Designing an antibody against a Neisseriales acyl carrier protein

The target is an acyl carrier protein from Neisseriales, a member of the family that shuttles growing fatty acid chains between enzymes. The site is a mostly helical surface where hydrophobic side chains lie among acidic ones.

Target sequence: MSTTLTTIQDLIVEKYGVDRAELLPNRPLSEFGLDSLSQVELLFTVEETFDITISDDRAQVGNLAELTALVDELLEAVALA

The binder is an antibody Fv with a heavy chain (HC) and a light chain (LC).

Starting sequences: VH: QVQLVETGGGLVQPGGSLRLSCEASEITDVPQVDTWVRQAPGKGLEWVSLITLDGNSRLSDSLKGRFTVSRDNSKNTMNLEMNSLRAGDTAVYYCARHTTVDGISSSVWGQGTTVTVSS VL: AIQLTQSPSSLSASVGDRVTITCQATHDIGNDLNWYQQKPGKAPKLLIYDASNLQTGVPSRFSGSGFGTTFTFTISSLQPEDIATYFCHQLIGFTEIFGPGTKVEIK

Computed backbone of the complex, before any changes:
Amino acid sequence: MSTTLTTIQDLIVEKYGVDRAELLPNRPLSEFGLDSLSQVELLFTVEETFDITISDDRAQVGNLAELTALVDELLEAVALA
Amino acid sequence: QVQLVETGGGLVQPGGSLRLSCEASEITDVPQVDTWVRQAPGKGLEWVSLITLDGNSRLSDSLKGRFTVSRDNSKNTMNLEMNSLRAGDTAVYYCARHTTVDGISSSVWGQGTTVTVSS
Amino acid sequence: AIQLTQSPSSLSASVGDRVTITCQATHDIGNDLNWYQQKPGKAPKLLIYDASNLQTGVPSRFSGSGFGTTFTFTISSLQPEDIATYFCHQLIGFTEIFGPGTKVEIK
């Protein structure tokens, strides 16, 4: 299990009180209790936590696996810069 | 219920600047996303920007570099700074506040302020 | 990026008629779809949130349904005060997205 995924899961549990058992990587974000406003806040929290910038056209992720892959890609790009 | 009022619209020449303000009637300390949305005459609604209670913000890609959004929680206001205005920016500009409490969503909109960019 | 489309673009119906409007999303958005009413010269007003939940103070003749990519908005018995443009809406990622709207008129 990737460190990125685990970190994001920990953020969601800590900030939103979602049951960790509900945070399956391929489950739609909307289905485990994150409303659209919480998802906006989560995305900003992820940017701050990982020190990355998510472009608007890439911020429309549907599940944690997609978000994790996006974060890992952006972290690799920052490391190469 | 909170009420929103936009101010600062007017007639400007191309290349000019305006500052729009959205004032809320009461302070709320709940999670919220405030947005600017514009509507050109006879057209649909176009998202301009959003800002969270903590001041995290985004602008539409086509407006980055010309517009900025900010909030002043001490005055309960959200502001839109518009620079390098073009004819295509002519619209009614609405502010809106979106909140969700216990799974119940609420959205409140102002009546809008008109920006006209004309030579 | 997610786009919202609506059909029809306009319709004309009699008082008392059932009116149905469809919104399509290009991606699966679950139930994260709202419906707004905008009367001429007025600000938009939220009627339905999360596909099917009626906002406080909205008459029960308004309803919504759907999940995934296809959503339906219904006025069970059209009233004269329902003349407006109706549009679907989503706040997702860092942006708001609006459908193009459906103009509803009385015959």

Numbering runs sequentially along each chain, and residues without an HC or LC label belong to the target. All structures and effects on binding here are a prediction model's presumably reasonable guesses, not measurements. Each step mutates the incumbent, the best design so far.

1. Q: In CDR-L3, LC Ile92 touches target Gln60, while LC Phe94 sits against Leu43, Phe44, Glu47, Ile54 and Ala59. With LC Ile92 to Val and LC Phe94 to Leu, is the complex more or less stable? A: Less stable, the model predicts. The valine meets Ser36 instead, the leucine misses Glu47, and HC Arg58 leaves Phe44. Smaller side chains may fill this surface less well.

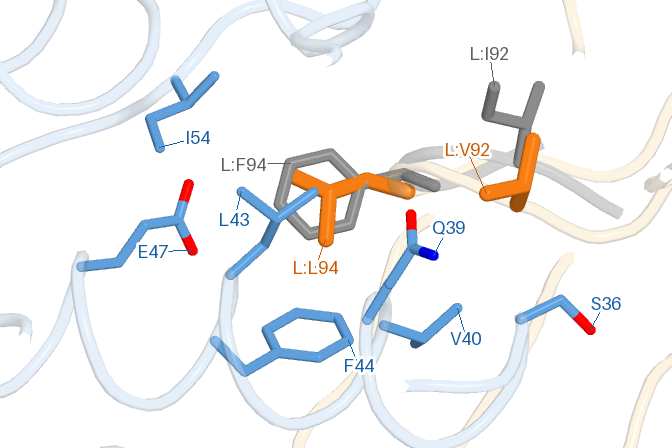
LC Phe94 to Leu and LC Ile92 to Val near Ser36, Phe44 and Glu47, with old side chains gray, new ones orange and target residues blue. In every panel, a dashed line is a polar contact in that particular model; the text follows the consensus of the predictions, so the two can differ.

2. Q: LC Leu91 rests on target Leu37. Does LC Leu91 to Gly, with LC Phe94 to Ile at the Phe44 patch, disrupt association? A: Yes, predicted association is severely disrupted. The glycine only grazes Ser36, and the isoleucine keeps just Leu43 and Ala59. The lost hydrophobic packing probably outweighs new framework contacts with Asp56 and Asp57.

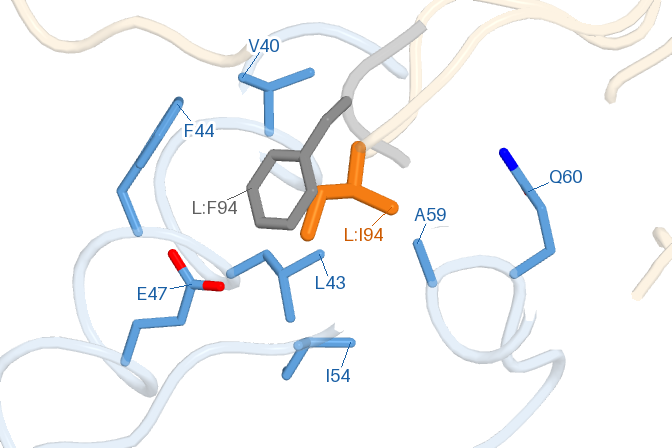
LC Phe94 to Ile beside target Leu43, Phe44 and Ala59.

3. Q: HC Asn56 contacts target Phe44, LC Leu91 meets Leu37, LC Gly93 skims Val40, Leu43 and Ala59, and LC Thr95 touches Asp56. Is binding lower or higher after HC Asn56 to Gly, LC Leu91 to Ile, LC Gly93 to Gln and LC Thr95 to Ser? A: Lower, as modelled. The isoleucine keeps Leu37 and the glutamine reaches Leu43, Ala59 and Gln60. However, both shortened residues lose packing and LC Ile92 leaves Gln60, which may explain the drop.

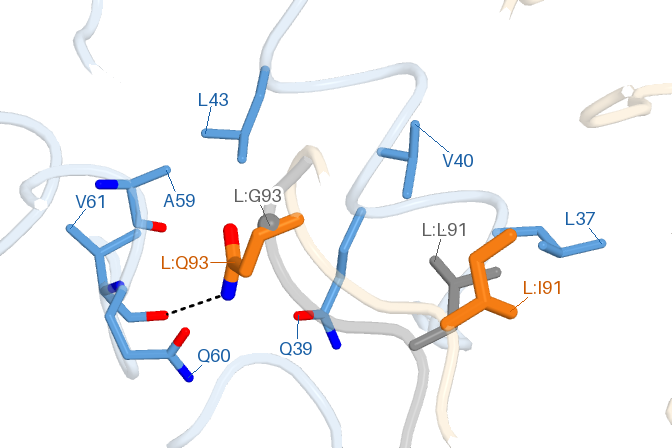
LC Gly93 to Gln and LC Leu91 to Ile near target Leu37, Leu43 and Gln60.

4. Q: In CDR-H2, HC Ser57 brushes target Phe44. HC Arg58 lies against that ring, forms salt bridges with Glu47 and Asp56, and hydrogen-bonds to the Ile54 backbone. In what direction, if any, do HC Ser57 to Thr and HC Arg58 to Tyr move binding? A: Downward, by prediction. The threonine has no stable contact, and the tyrosine offers only a hydrogen bond to Glu47. This acidic corner probably prefers a positive charge.

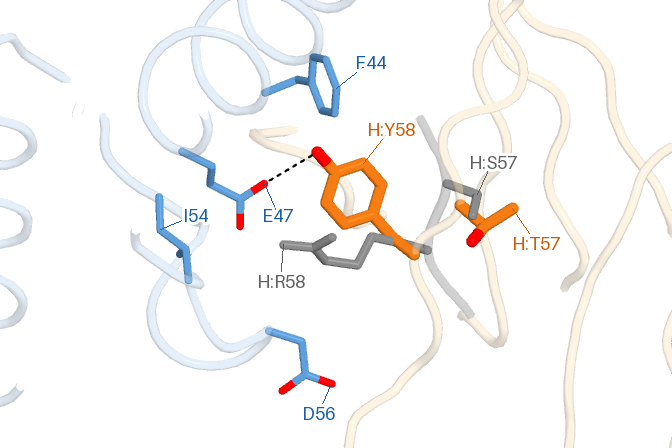
HC Arg58 to Tyr and HC Ser57 to Thr near target Phe44, Glu47 and Asp56.

5. Q: HC Asn56 leans on target Phe44, and HC Leu59 grazes target Asp56. Do HC Asn56 to Ser and HC Leu59 to Ile reduce affinity? A: No, expected affinity is about the same, and the starting design remains the incumbent. The serine still meets Phe44, while the isoleucine gives up a contact that apparently matters little.

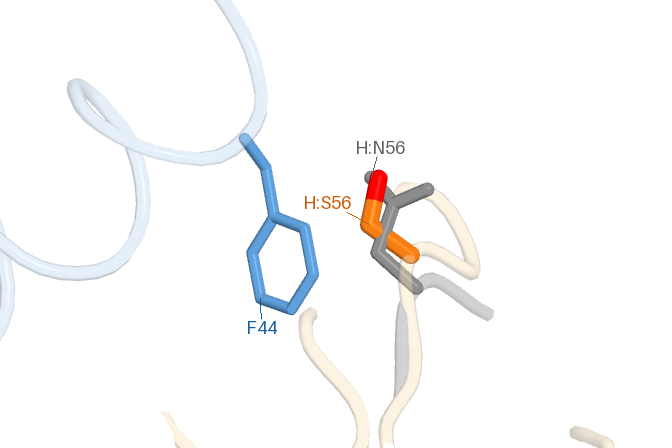
HC Asn56 to Ser beside target Phe44.

6. Q: HC Pro31, in CDR-H1, lightly touches target Leu37 and Glu41, and HC Asn56 contacts Phe44. Is binding impaired by HC Pro31 to Lys and HC Asn56 to Arg? A: Not at all; predicted binding is enhanced, and both mutations enter the incumbent. The lysine forms a salt bridge with Asp35, hydrogen-bonds to Ser38 and rests on Leu37. The arginine keeps Phe44, hydrogen-bonds to Thr45 and pairs with Glu48, despite the nearby positive Lys15. Long basic side chains likely suit a greasy surface edged with acids, though neither mutation can be credited alone.

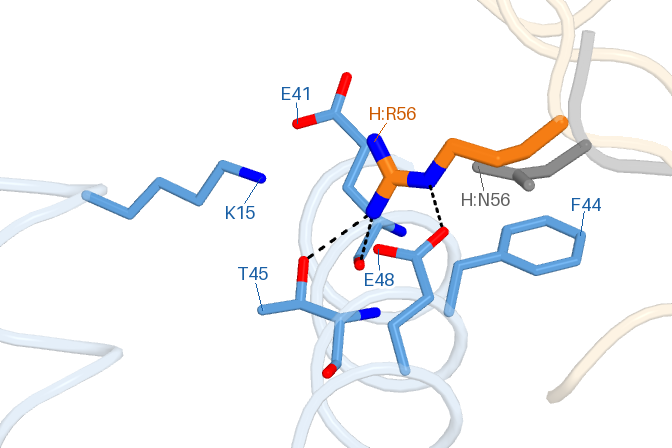
HC Asn56 to Arg among target Lys15, Phe44, Thr45 and Glu48.

7. Q: LC Leu91 now only skims target Ser36, Leu37 and Val40, while LC Phe94 covers Leu43, Phe44, Glu47 and Ala59. With LC Leu91 to Trp and LC Phe94 to Val, is the complex more or less stable? A: Less stable, as computed. The tryptophan settles against Ser36 and Leu37, and the valine gains Val40 but loses Glu47 and Ala59. Extra bulk nearby seemingly cannot replace the phenyl ring.

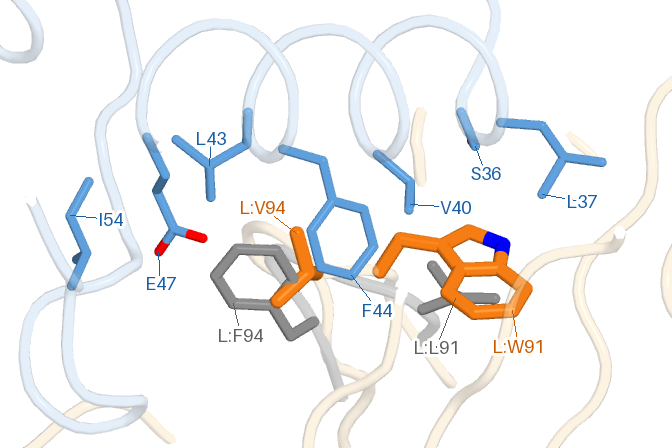
LC Phe94 to Val and LC Leu91 to Trp near target Leu37, Val40 and Phe44.

8. Q: HC Val33 touches target Leu37 and Val40, while HC Thr52, HC Arg56 and LC Phe94 surround Phe44. Do HC Val33 to Arg, HC Thr52 to Asp, HC Arg56 to Val and LC Phe94 to Leu disrupt association? A: Yes, modelled association is badly disrupted. No reliable arrangement of the complex emerges, so new contacts cannot be read. Putting charges against hydrophobic residues while removing a salt bridge is a plausible cause.

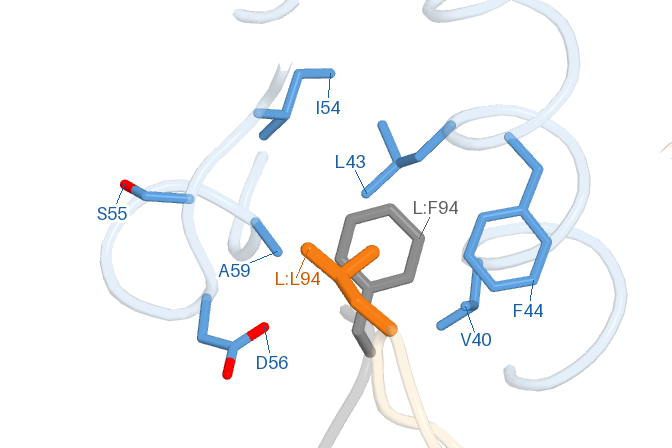
LC Phe94 to Leu with target Leu43, Phe44 and Ile54.

9. Q: HC Leu50 contacts target Val40 and Phe44, HC Arg56 pairs with Glu48, LC Leu91 brushes Ser36, and LC Ile92 meets Gln60. Is binding lower or higher after HC Leu50 to Val, HC Arg56 to Tyr, LC Leu91 to Val and LC Ile92 to Thr? A: Lower, in the prediction. LC Val91 meets Ser36 and LC Thr92 keeps Gln60, but HC Val50 misses Val40. The tyrosine hydrogen-bonds to Glu48 and loses Thr45. Reduced packing and the missing salt bridge may both contribute.

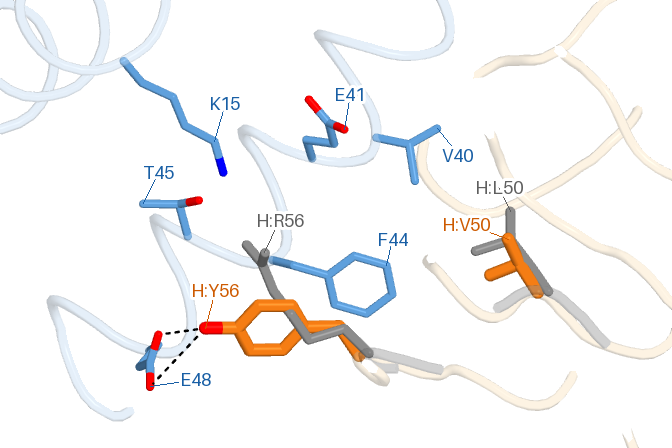
HC Arg56 to Tyr and HC Leu50 to Val near target Val40, Phe44 and Glu48.

10. Q: HC His98, in CDR-H3, grazes target Leu37, and LC Thr95 rests on Asp56. Which way, if any, do HC His98 to Val and LC Thr95 to Asn move binding? A: Downward, as modelled. The valine sits closer against Leu37, but the asparagine scarcely reaches Asp56. HC Val33 also loses Val40, and HC Arg58 its bond to the Ile54 backbone, so the cost may be partly indirect.

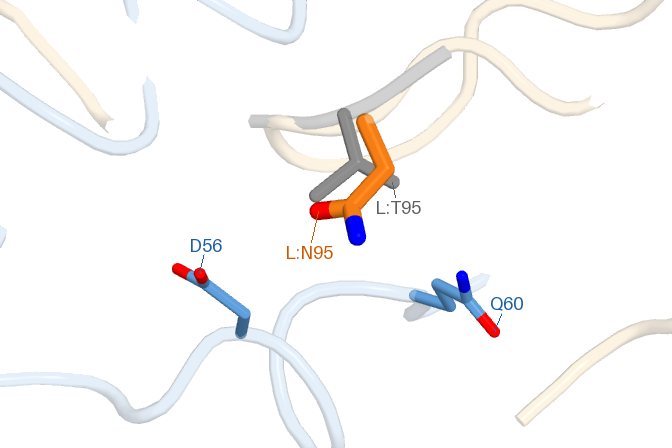
LC Thr95 to Asn beside target Asp56 and Gln60.

11. Q: HC Thr100 contacts target Asp35, and LC Gly93 skims Val40, Leu43 and Ala59. Do HC Thr100 to Pro and LC Gly93 to Ser reduce affinity? A: Yes, predicted affinity falls sharply. The proline meets Leu37 and the serine hydrogen-bonds to the Ala59 backbone, while HC Val33 loses Val40 and LC Ile92 loses Gln60. These contacts hardly explain so large a fall; adding proline or removing glycine might strain the loops.

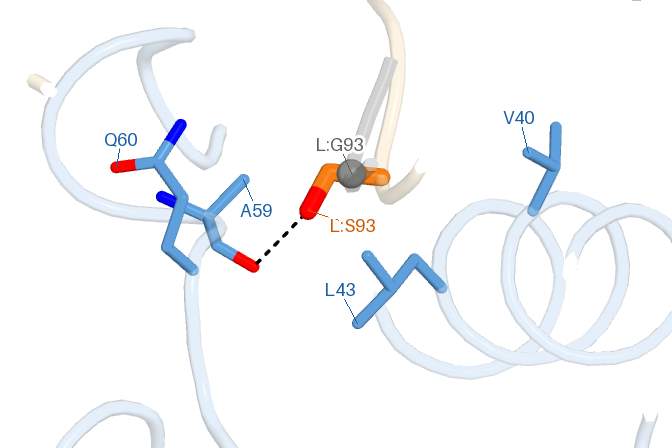
LC Gly93 to Ser near target Leu43, Ala59 and Gln60.

12. Q: HC Ser57 brushes target Phe44, and LC Ile92 lies against Gln60. Is binding impaired by HC Ser57 to Thr and LC Ile92 to Ala? A: No, computed binding is about the same, and the incumbent stays. The threonine still brushes Phe44, the alanine hardly reaches Gln60, and LC Ile2 loses its backbone hydrogen bond there. These Gln60 contacts appear dispensable.

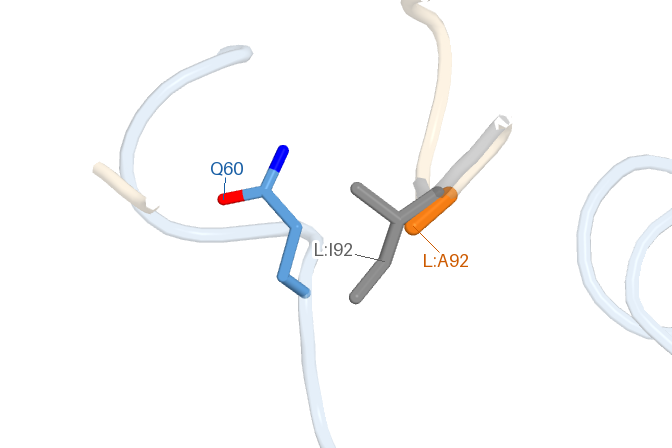
LC Ile92 to Ala beside target Gln60.

13. Q: HC Lys31 and HC Arg56 pair with target Asp35 and Glu48, while HC Asp34 and HC Gly103 make no lasting contact. With HC Lys31 to Pro, HC Asp34 to Ser, HC Arg56 to Ser and HC Gly103 to Asp, is the complex more or less stable? A: Less stable, by prediction. HC Ser56 keeps Phe44, the proline grazes Leu37 and Glu41, and the other two stay off the target. Losing both salt bridges is the likely cost.

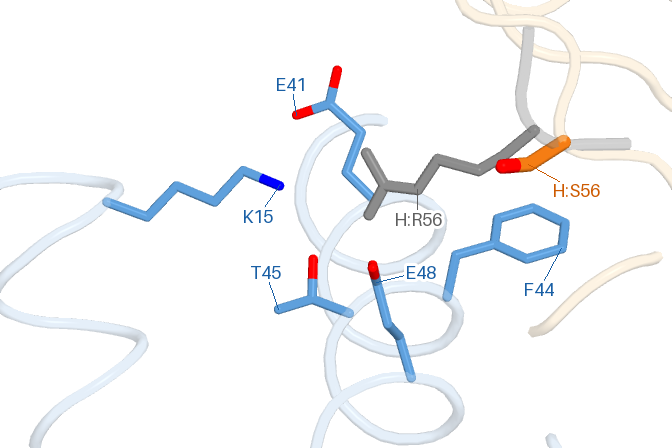
HC Arg56 to Ser near target Phe44, Thr45 and Glu48.

14. Q: HC Ser57 and HC Leu59 lightly touch target Phe44 and Asp56, respectively. Do HC Ser57 to Asp and HC Leu59 to Tyr disrupt association? A: Yes, predicted association is disrupted. The aspartate only skims Phe44, the tyrosine finds no steady partner, and HC Leu50 loses Val40. Added negative charge may be unwelcome near this acidic site.

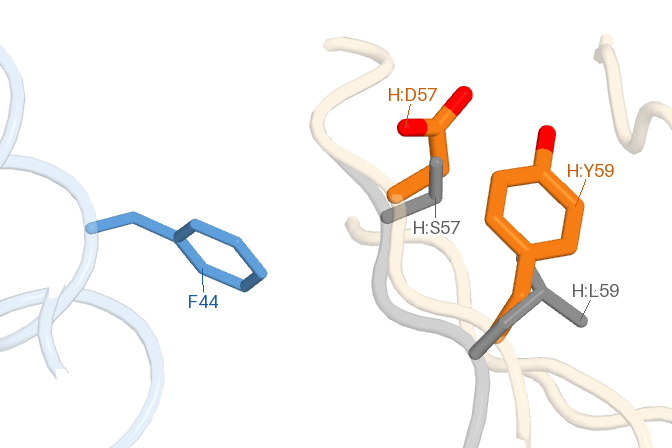
HC Ser57 to Asp and HC Leu59 to Tyr with target Phe44.

15. Q: HC Thr52 contacts target Phe44 and HC Ser57 grazes it, while HC Asp34 and LC Gly30, in CDR-L1, have no steady target partner. Is binding lower or higher after HC Asp34 to Ser, HC Thr52 to Ile, HC Ser57 to Thr and LC Gly30 to Leu? A: Higher, as predicted, and all four join the incumbent. The isoleucine spans Val40, Glu41 and Phe44, and the leucine reaches Pro28. The serine and threonine add no contacts, and HC Thr100 loses Asp35. Broader hydrophobic packing probably helps, as may removing an acid, but no mutation is isolated.

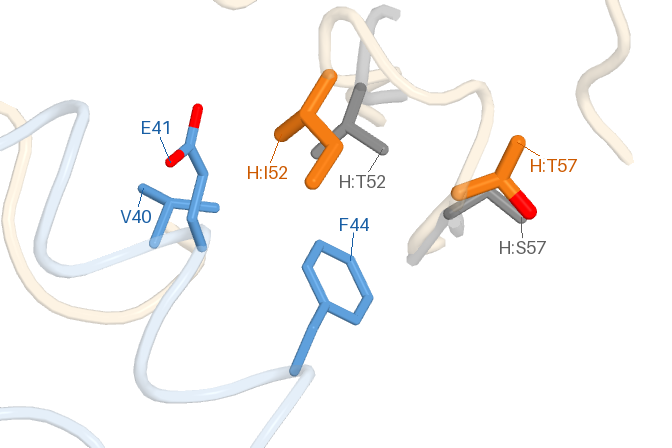
HC Thr52 to Ile and HC Ser57 to Thr near target Val40, Glu41 and Phe44.

The best design overall carries the mutations of steps 6 and 15. It is predicted to bind far better than the start, with a confidently modelled interface.

Final sequences: VH: QVQLVETGGGLVQPGGSLRLSCEASEITDVKQVSTWVRQAPGKGLEWVSLIILDGRTRLSDSLKGRFTVSRDNSKNTMNLEMNSLRAGDTAVYYCARHTTVDGISSSVWGQGTTVTVSS VL: AIQLTQSPSSLSASVGDRVTITCQATHDILNDLNWYQQKPGKAPKLLIYDASNLQTGVPSRFSGSGFGTTFTFTISSLQPEDIATYFCHQLIGFTEIFGPGTKVEIK

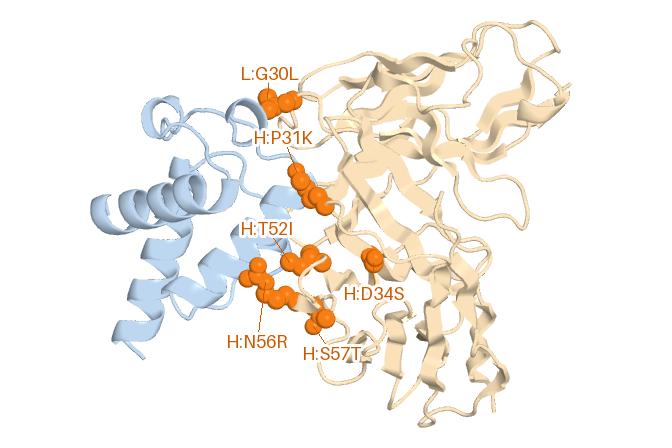
The final complex, with the target pale blue, the binder pale orange and side chains that differ from the start as orange spheres.

For this target, the predictions favor hydrophobic cover over Leu37, Val40, Leu43 and Phe44. Aliphatic HC Val33, HC Leu50 and HC Ile52 supply it, together with aromatic LC Phe94. Every design replacing that ring fares worse, although each carries other mutations too.

Around that core, the predictions favor long, positive side chains: HC Lys31 for target Asp35, HC Arg56 for Glu48, and HC Arg58 for Glu47 and Asp56. LC Ile92 and HC Leu59 seem more tolerant of change.

Judging from combined mutations, the predictions argue against shrinking or charging the hydrophobic core, removing the salt bridges, adding an acid at HC position 57, replacing LC Gly93 or LC Thr95, and putting proline at HC position 100.